# Seating a Nanobody on the Helices of a RelE/ParE Toxin

The target is a RelE/ParE family toxin of a type II toxin-antitoxin system from Planctomycetia. In the cell, such toxins are held in check by a partner antitoxin. The binder is a nanobody, a single antibody domain that reaches its target with three loops, CDR1, CDR2 and CDR3.

Target sequence: MKPARLHSLAQAEIVRAVAFYNDARAGLGDEFADEVEAAIARIERHPKAAPPDRNGYRKCVVGKRFPYAIFYYEYDAHVWVASVYHSSREPDAWTDRTPETGDSN

Starting binder sequence: QVQLVESGGGLVQAGGSLRLSCAASGRSLRVYNMGWFRQAPGKEREFVAVVGGLLGNTDYAHSVKGRFTISRDNAKNTVYLQMNSLKPEDTAVYYCAVSEYGPGPDDFDYWGQGTQVTVSS

Folding the sequences together gives this model.
């Protein structure tokens, strides 16, 4: 098991998505957060389950109800979640995100 | 639409401990970053500690590392600051803050009214 860390912009993406789903239906944002948390737990248990693409990132889908994916890199000490990103948006908007100072290793 | 109420401040002798609480209302803050800042008289407000939403990652100002511990209880919508080995230079008004976006000290959107901590020599 390898602990996950969230890029600050990935954190912001989660907050925006939760707000969006809560506006659509009360409690839906909590369901989204539950699915993201469960997906991150799967990544922590099996960080190599998804193959890396040519840029080194790996992808884990957030449930069928939510068109979001978790994009992450595996480092020696941590899994680094670079983005929680809507599938309809350009996926390379986050590919230049790097581990934040202090805790990335 | 988010209200933050700090409590737990007071007067304590150097070397003592205090635990601050910040109760939030208006919405669940499970996914938001929650933090503590402080402002001493005549000084700029400074970052003390933050705990991240969802995964609970923490960060601290260098001056408080090893002495202060931030934690959160999502069921109570509350963040805590355990302050140990207090020094007179920790004397300040302590503010609870919440960020909807971004992790930096300039990105906090909602602020409490503050609670006074006074550490005597």
């Amino acid at each position: 098991m390898k602990p996950a860390r969230l890029h600050s912009l990935a954190q912001a993406e989660i907050v925006r998505a939760v707000a969006f789903y809560n506006d659509a239906r009360a409690g839906l944002g909590d369901e989204f957060a539950d699915e993201v948390e469960a997906a991150i737990a799967r990544i922590e248990r099996h960080p190599k389950a998804a193959p890396p693409d040519r840029n080194g990132y790996r992808k884990c889908v957030v449930g069928k109800r939510f068109p979001y994916a978790i994009f992450y890199y595996e480092y020696d000490a941590h899994v680094w979640v670079a983005s929680v990103y809507h599938s309809s948006r350009e996926p390379d908007a986050w590919t230049d995100r790097t581990p934040e100072t202090g805790d990335s290793n | 639409q988010v209200q933050l109420v700090e409590s737990g401040g007071g007067l304590v002798q150097a070397g003592g401990s205090l635990r601050l609480s910040c109760a939030a209302s208006g919405r669940s803050l499970r996914v938001y970053n929650m933090g503590w800042f402080r402002q001493a008289p005549g000084k700029e407000r400074e970052f003390v500690a933050v705990v991240g939403g969802l995964l609970g990652n923490t960060d601290y100002a260098h001056s408080v590392k090893g002495r202060f511990t931030i934690s959160r209880d999502n069921a109570k919508n509350t963040v805590y600051l355990q302050m140990n080995s207090l020094k007179p230079e920790d004397t300040a008004v302590y503010y609870c803050a919440v960020s909807e976006y971004g992790p930096g000290p300039d990105d906090f959107d909602y602020w409490g009214q503050g609670t006074q901590v006074t550490v005597s020599s």

Residues are numbered sequentially along each chain as shown, not by an antibody scheme. Nothing here has been measured: the structures and the binding outcomes are all computed predictions.

The site poses a mixed chemical problem. Target helices offer a greasy surface (I14, V15, V18, A33, V36, I40), and strand residues A4 and L6 extend it. Polar S8 and Q11 sit along one side, and the acids D30, D34 and E37 line another. A binder has to bury oil and answer negative charge at once.

The starting design divides the work. In CDR1, R30 forms salt bridges with target D34 and E37, V31 sits among I14, V15 and V18 while its backbone hydrogen-bonds to Q11, and Y32 covers V15. In CDR2, L54 rests on I14, A33 and V36, and L55 on A4, L6 and I40. In CDR3, P103 leans on S8. One blemish is binder D59, which lies close to target D103, like charge near like. This design is the first incumbent.

## The CDR2 tip and the CDR3 loop

The first design changes three CDR2 residues. In the presence of G53E + L55D + T58V, binding to the target appears sharply diminished in the prediction, and the incumbent stays. Before the swaps, L55 fills the greasy pocket of A4, L6 and I40, G53 just grazes Q11, and T58 has no lasting contact. Afterwards the model cannot settle on a way for the binder to sit, so there are no new contacts to read. A likely reason is that D55 brings a charge to a place that had held oil, though the three swaps are not separated.

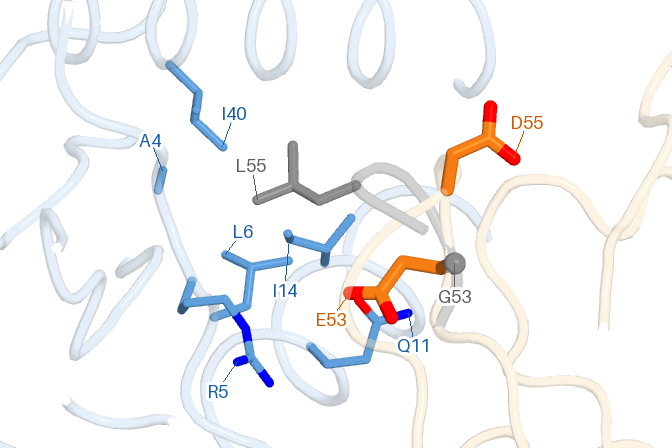
Close-up of L55D and G53E, with the variant laid onto the earlier design's pose: old side chains gray, new ones orange, and target residues A4, R5, L6, Q11, I14 and I40 blue. Only one of the repeated predictions is pictured each time, with dashes for its possible hydrogen bonds; only those that persist from model to model count as bonds in the text.

The next design pairs a CDR2 swap with two in CDR3. N57D + Y101T + P103V, predicted binding outlook: likely positive. All three swaps carry forward into a new incumbent. N57 had brushed A4 and R5, and D57 has no steady contact. Y101 had touched A12 lightly, while T101 lightly touches S8, Q11 and A12. P103 gives up its place on S8, and V103 finds no steady partner. Elsewhere, binder E100 now lies against V15. Perhaps the smaller residue at 101 lets CDR3 settle closer, but no single swap can claim the gain.

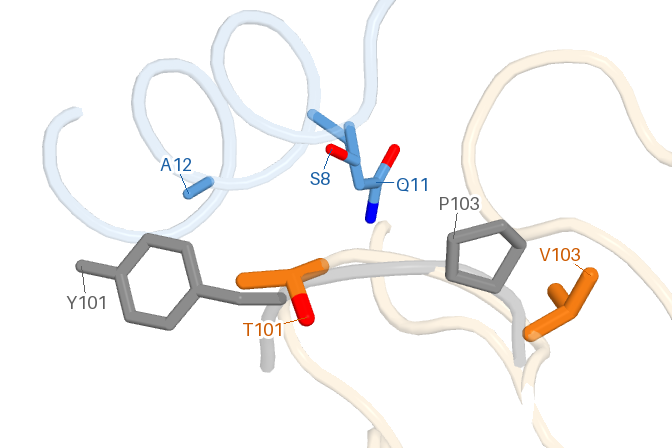
Close-up of Y101T and P103V, with the old binder laid onto the new pose, showing target residues S8, Q11 and A12.

## CDR1 beside CDR2

Tagged R30T + L54P + L55M, the binder is now predicted to bind the target far less readily, and the incumbent holds. In that incumbent, R30 bridges to D34 and E37, its side chain hydrogen-bonds to the backbone of D30, and it also covers A33. L54 sits on V36, and L55 on A4, L6 and I40. With the swaps, no dependable placement emerges. Threonine has no positive charge to offer the acids, which may be part of the cost, but the two CDR2 changes arrive with it and the blame cannot be divided.

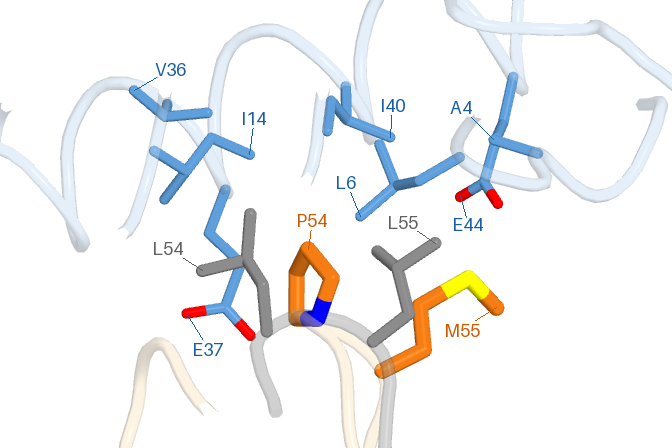
Close-up of L54P and L55M, with the variant laid onto the earlier design's pose, showing target residues A4, L6, I14, V36, E37, I40 and E44.

## Along CDR3

Three CDR3 swaps come together next. Per the model, S99T + E100L + T101Y probably impairs recognition of the target, and by a wide margin, so none is kept. The binder still finds a pose, but its CDR3 contacts thin out. S99 had grazed Q11, and T99 has no steady contact. E100 had rested firmly on V15, while L100 only skims it. T101 had lightly touched S8, Q11 and A12, and Y101 keeps just a light touch on A12. The added greasy bulk seems not to find a seat here.

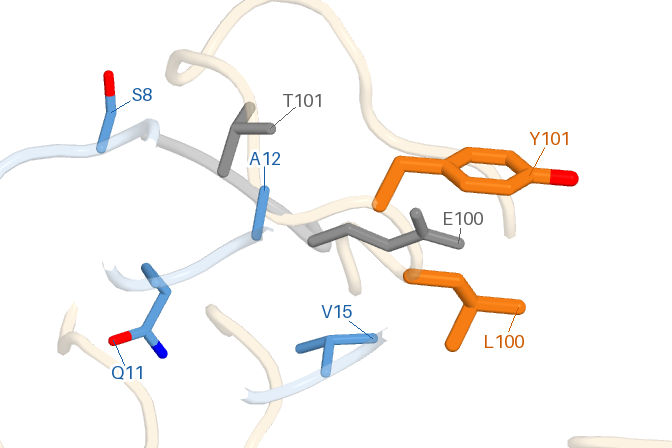
Close-up of E100L and T101Y, showing target residues S8, Q11, A12 and V15.

Binding strength for the S28T + T101I + D109K variant is predicted to be level with the incumbent, which therefore stays. In CDR1, S28 had no steady contact, and T28 brushes D30. In CDR3, T101 trades light touches on S8, Q11 and A12 for firmer packing of I101 on A12. Position 109 contacts nothing steadily, either as aspartate or as lysine. L54 gains a contact with E37, while E100 loses its contact with V15. Gains and losses may simply cancel.

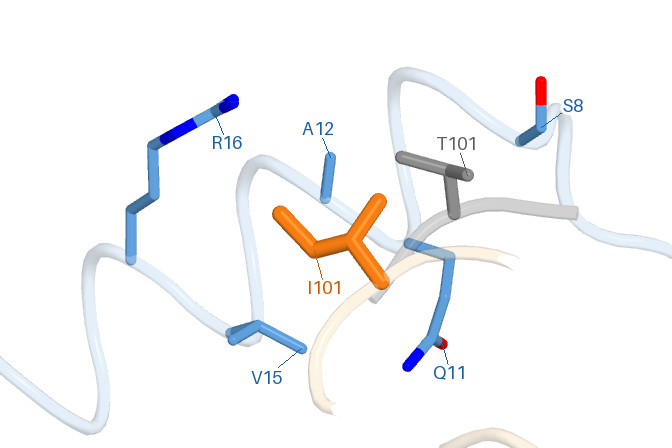
Close-up of T101I, showing target residues S8, Q11, A12, V15 and R16.

## CDR1 on the helices

Here R30Y + Y32S + S99Y lowers predicted binding by a large step, and the incumbent is unchanged. R30 had held D34 and E37 by salt bridges, bonded to the backbone of D30 and covered A33. Y32 had lain on V15, and S99 had grazed Q11. None of the replacements can be placed with confidence. A tyrosine cannot supply the positive charge that arginine gave the acids, which probably hurts, although the loss of the ring at 32 and the new one at 99 are tangled up in the same result.

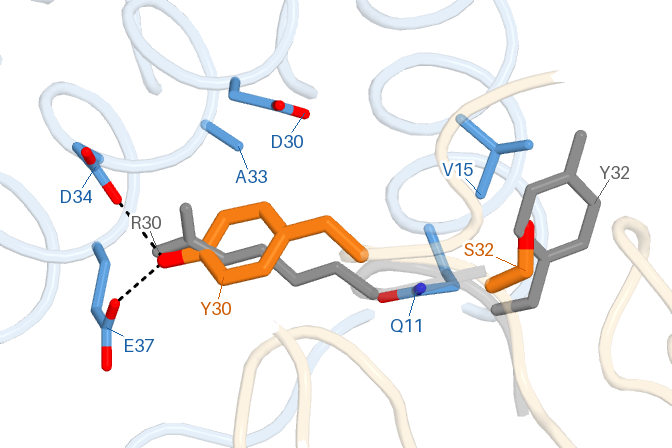
Close-up of R30Y and Y32S, showing target residues Q11, V15, D30, A33, D34 and E37.

The next design makes a single CDR1 swap. In the presence of V31L, binding to the target appears greatly diminished in the model, and valine stays. V31 sits among I14, V15 and V18, and its backbone hydrogen-bonds to Q11. Leucine is just as greasy, yet the model no longer commits to a pose. Because nothing else changes, the effect belongs to this swap. The likeliest reading is size: the slot suits valine and has little room for a longer side chain.

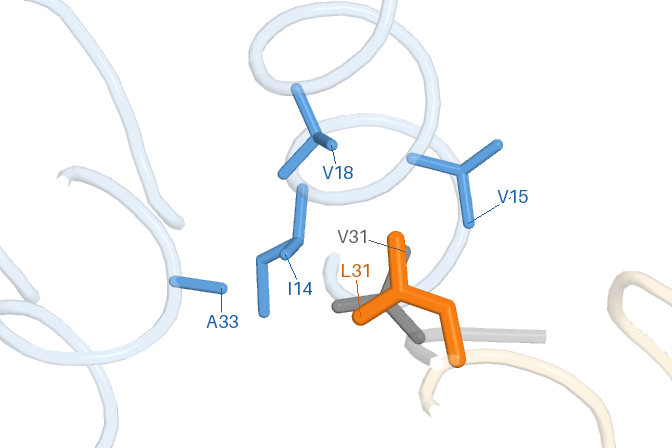
Close-up of V31L, showing target residues I14, V15, V18 and A33.

## CDR2 and CDR3 together

L55F + E100Q + T101Q, predicted binding outlook: likely negative, and strongly so. The incumbent remains. L55 had filled the pocket of A4, L6 and I40, E100 had rested on V15, and T101 had lightly touched S8, Q11 and A12. The altered binder has no trustworthy placement, so its new contacts are unknown. Phenylalanine may be too bulky for the leucine's pocket, but two CDR3 swaps share the outcome.

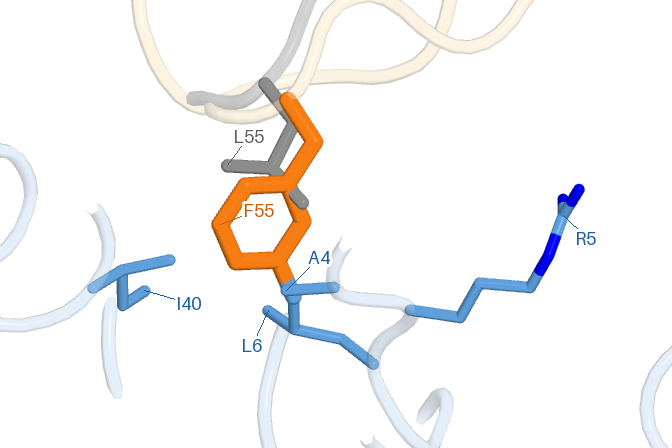
Close-up of L55F, showing target residues A4, R5, L6 and I40.

Tagged T101L, the binder is now predicted to bind the target less readily, a plain loss rather than a collapse, and threonine is retained. T101 had only light contacts with S8, Q11 and A12. L101 packs properly on A12, and L54 gains a contact with E37. On paper that looks like a richer interface, so the contacts do not explain the drop.

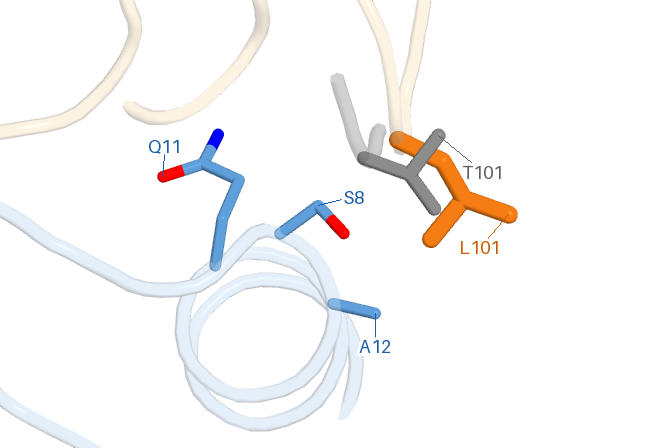
Close-up of T101L, showing target residues S8, Q11 and A12.

Also in CDR3, a glycine gives way to arginine. Per the model, G104R probably enhances recognition of the target, and it joins the incumbent. Neither G104 nor R104 has a steady contact with the target. The one recorded change is elsewhere, where L54 now touches E37 as well as V36. An added positive charge could be favorable at a distance from a site rich in acids, but the contacts do not show it.

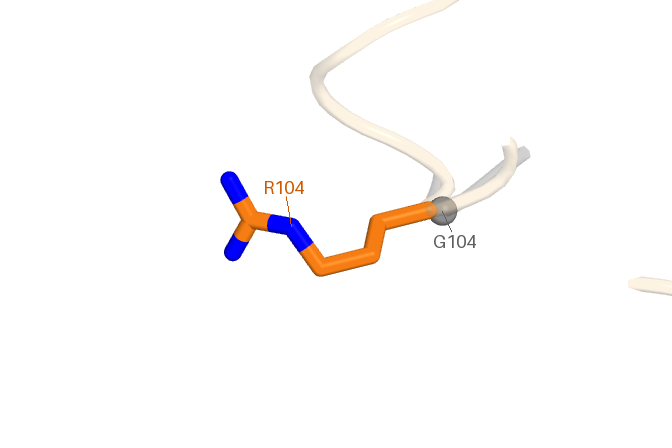
Close-up of G104R, with no target residue close enough to be drawn.

Binding strength for the L54D + T101K + G102A variant is predicted to be far lower than for the incumbent, which stays in place. The binder takes a different pose. L54 had packed on V36 and E37, and D54 holds nothing steadily. T101 had brushed S8, Q11 and A12, while K101 now brushes A4 and L6. G102 had brushed S8, and A102 forms a backbone hydrogen bond to Q11. Aspartate is a poor replacement for leucine beside a valine and a glutamate, which may contribute, but the three swaps are not isolated.

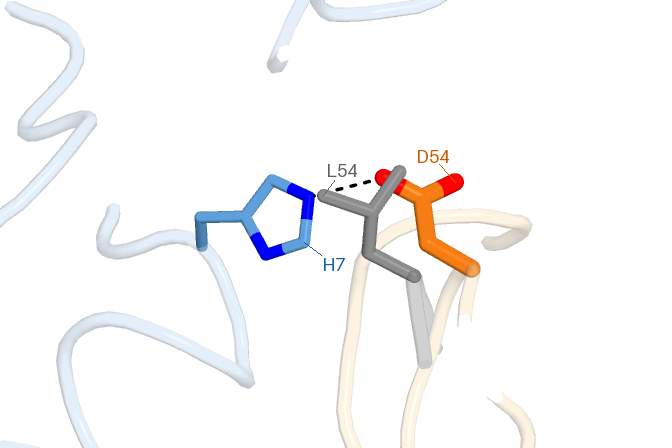
Close-up of L54D, with the old binder laid onto the new pose, showing target residue H7.

Here L55Y lowers predicted binding by a large margin, and leucine keeps its place. L55 had covered A4, L6 and I40. Y55 still packs on L6 and I40, and its backbone gains a hydrogen bond to Q11, but A4 is lost. The pose shifts, and neighboring L54 comes off V36. The larger, more polar tyrosine probably fits this pocket poorly and disturbs the leucine beside it.

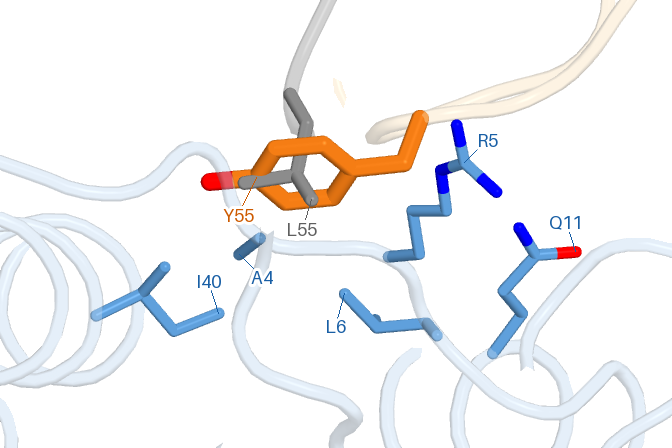
Close-up of L55Y, showing target residues A4, R5, L6, Q11 and I40.

## V15 and S8, between CDR1 and CDR3

In the presence of Y32W + T101S + D109K, binding to the target appears enhanced in the prediction, and all three swaps enter the incumbent. W32 covers V15 just as Y32 did. S101 now packs on S8, where T101 had spread light touches over S8, Q11 and A12. K109, like D109, has no steady contact. R30 keeps its salt bridges to D34 and E37 but drops its hydrogen bond to the backbone of D30 and its packing on A33. The closer contact at S8 may help, though the swaps cannot be told apart.

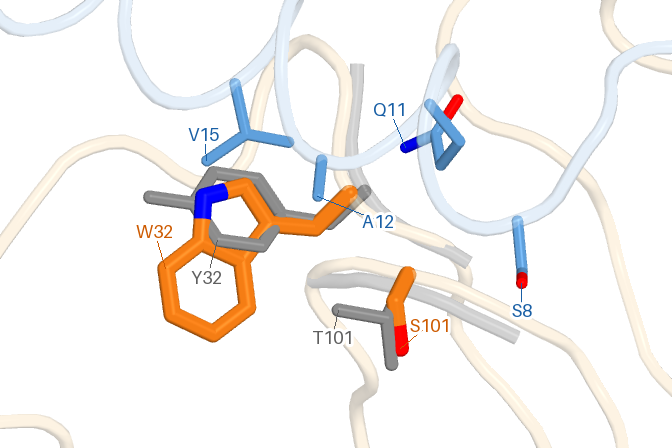
Close-up of T101S and Y32W, showing target residues S8, Q11, A12 and V15.

W32Y + S101Y + V103I, predicted binding outlook: likely negative, by a large step. The incumbent stands. Y32 still rests on V15. Y101 leaves S8 for A12 and V15, and I103, unlike V103, finds a contact, on target N105. R30 regains A33, but L54 loses A33 and E100 loses V15. With Y101 now on V15, crowding may be what moves E100 away, an inference the shared result cannot confirm.

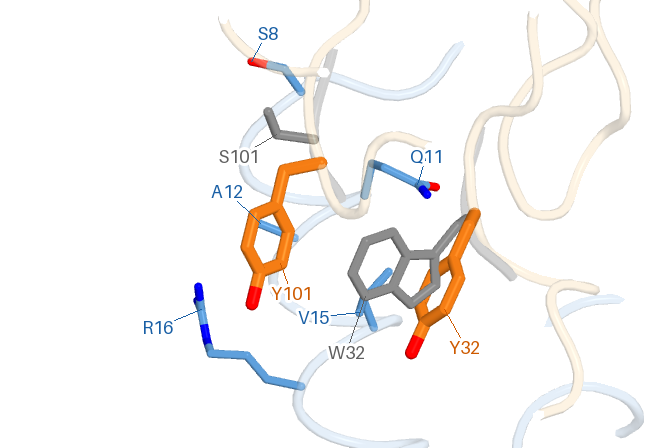
Close-up of S101Y and W32Y, showing target residues S8, Q11, A12, V15 and R16.

One of those swaps is then tried alone. Tagged S101Y, the binder is now predicted to bind the target less readily, a plain loss, and serine stays. Y101 again exchanges S8 for A12 and V15. S28 gains a hydrogen bond to D30, and R30 packs on D30 and A33. Against that, W32 loses V15. The large ring at 101 probably competes with the tryptophan for the same patch. This loss is smaller than that of the triple swap, so W32Y, V103I or the two together likely add to the damage there.

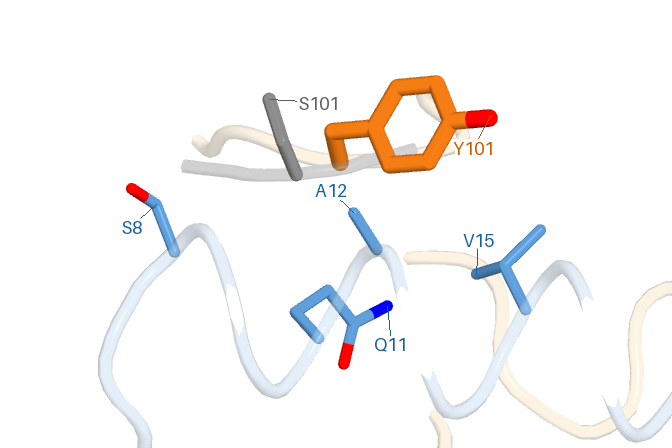
Close-up of S101Y, showing target residues S8, Q11, A12 and V15.

## The leucine pocket and the acidic edge

Per the model, L55F probably impairs recognition of the target, plainly but not drastically, and leucine remains. F55 touches the same A4, L6 and I40 that L55 did. The difference appears next door, where L54 loses A33. A flat, bulkier ring may fill the pocket at its neighbor's expense.

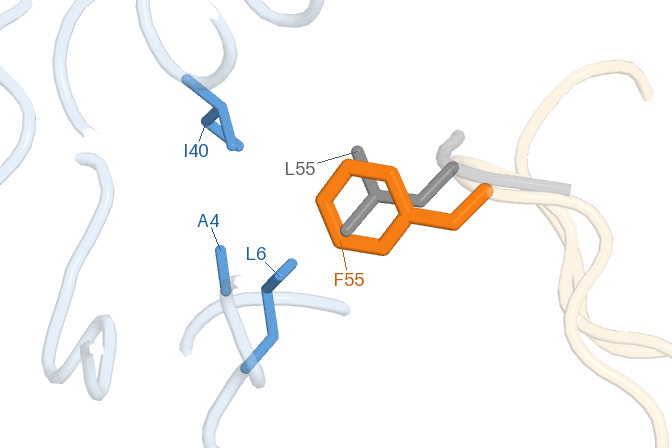
Close-up of L55F, showing target residues A4, L6 and I40.

Binding strength for the V31Q + L54R + E100V variant is predicted to be far lower than for the incumbent, so nothing changes. V31 had sat among I14, V15 and V18 with its backbone bonded to Q11, L54 on A33 and V36, and E100 on V15. No reliable pose survives the swaps. Putting polar glutamine and charged arginine where greasy side chains had been is the probable trouble, with the shares unknown.

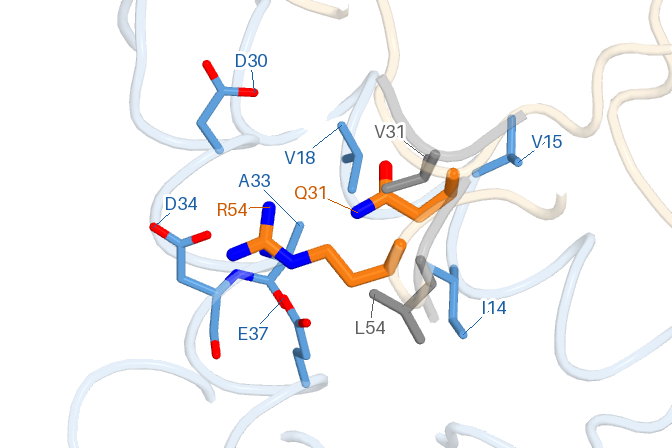
Close-up of L54R and V31Q, with the variant laid onto the earlier design's pose, showing target residues I14, V15, V18, D30, A33, D34 and E37.

Here R30K + S101G + G102P lowers predicted binding by a large margin, and none of the three is adopted. K30 keeps the salt bridge to D34 and packs on D30 and A33, but it loses E37. G101 only grazes S8 and Q11, where S101 had packed on S8. P102 now packs on S8, which G102 had merely brushed. Losing one of two salt bridges may matter, though the CDR3 changes blur the case.

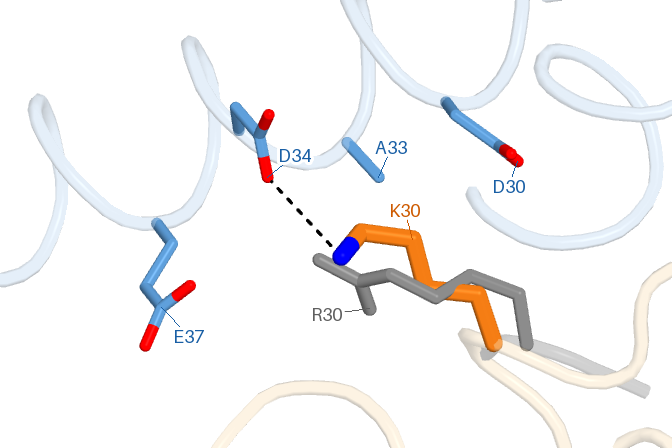
Close-up of R30K, showing target residues D30, A33, D34 and E37.

## The assembled interface

The overall best is the incumbent carrying Y32W, N57D, Y101S, P103V, G104R and D109K relative to the start. It is predicted to bind far better than the starting design, with a confidently modelled interface.

Final binder sequence: QVQLVESGGGLVQAGGSLRLSCAASGRSLRVWNMGWFRQAPGKEREFVAVVGGLLGDTDYAHSVKGRFTISRDNAKNTVYLQMNSLKPEDTAVYYCAVSESGVRPDDFKYWGQGTQVTVSS

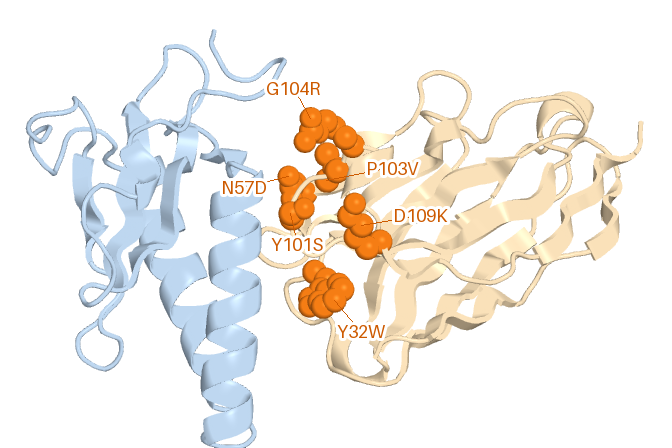
The whole final complex, target pale blue and binder pale orange, with the side chains that differ from the start as orange spheres.

## What this target wants from a binder

The predictions favor leaving the greasy core alone. Position 55 wants leucine against A4, L6 and I40: phenylalanine and tyrosine each lose ground on their own, and aspartate and methionine appear only in failing combinations. Position 31 wants valine, since leucine alone is costly. Position 54 seems to want leucine over A33 and V36. Proline, aspartate and arginine all fare badly there, but always in company.

At the acidic edge, the predictions favor arginine at 30, reaching both D34 and E37. Threonine, tyrosine and lysine all sit in much weaker designs, though never alone. At 32, an aromatic ring over V15 looks right, with tryptophan tentatively ahead of tyrosine.

Position 101 favors a small hydroxyl side chain near S8. Leucine and tyrosine lose when tested alone, while isoleucine came out level in company. More contact is not automatically better here. Glutamate at 100 is worth keeping by default, as its replacements were never isolated.

Arginine at 104 helps by itself without a visible contact. The gains that came with D57, V103 and K109 cannot be assigned to them individually. D59, close to the target's D103, was never varied and remains an open question.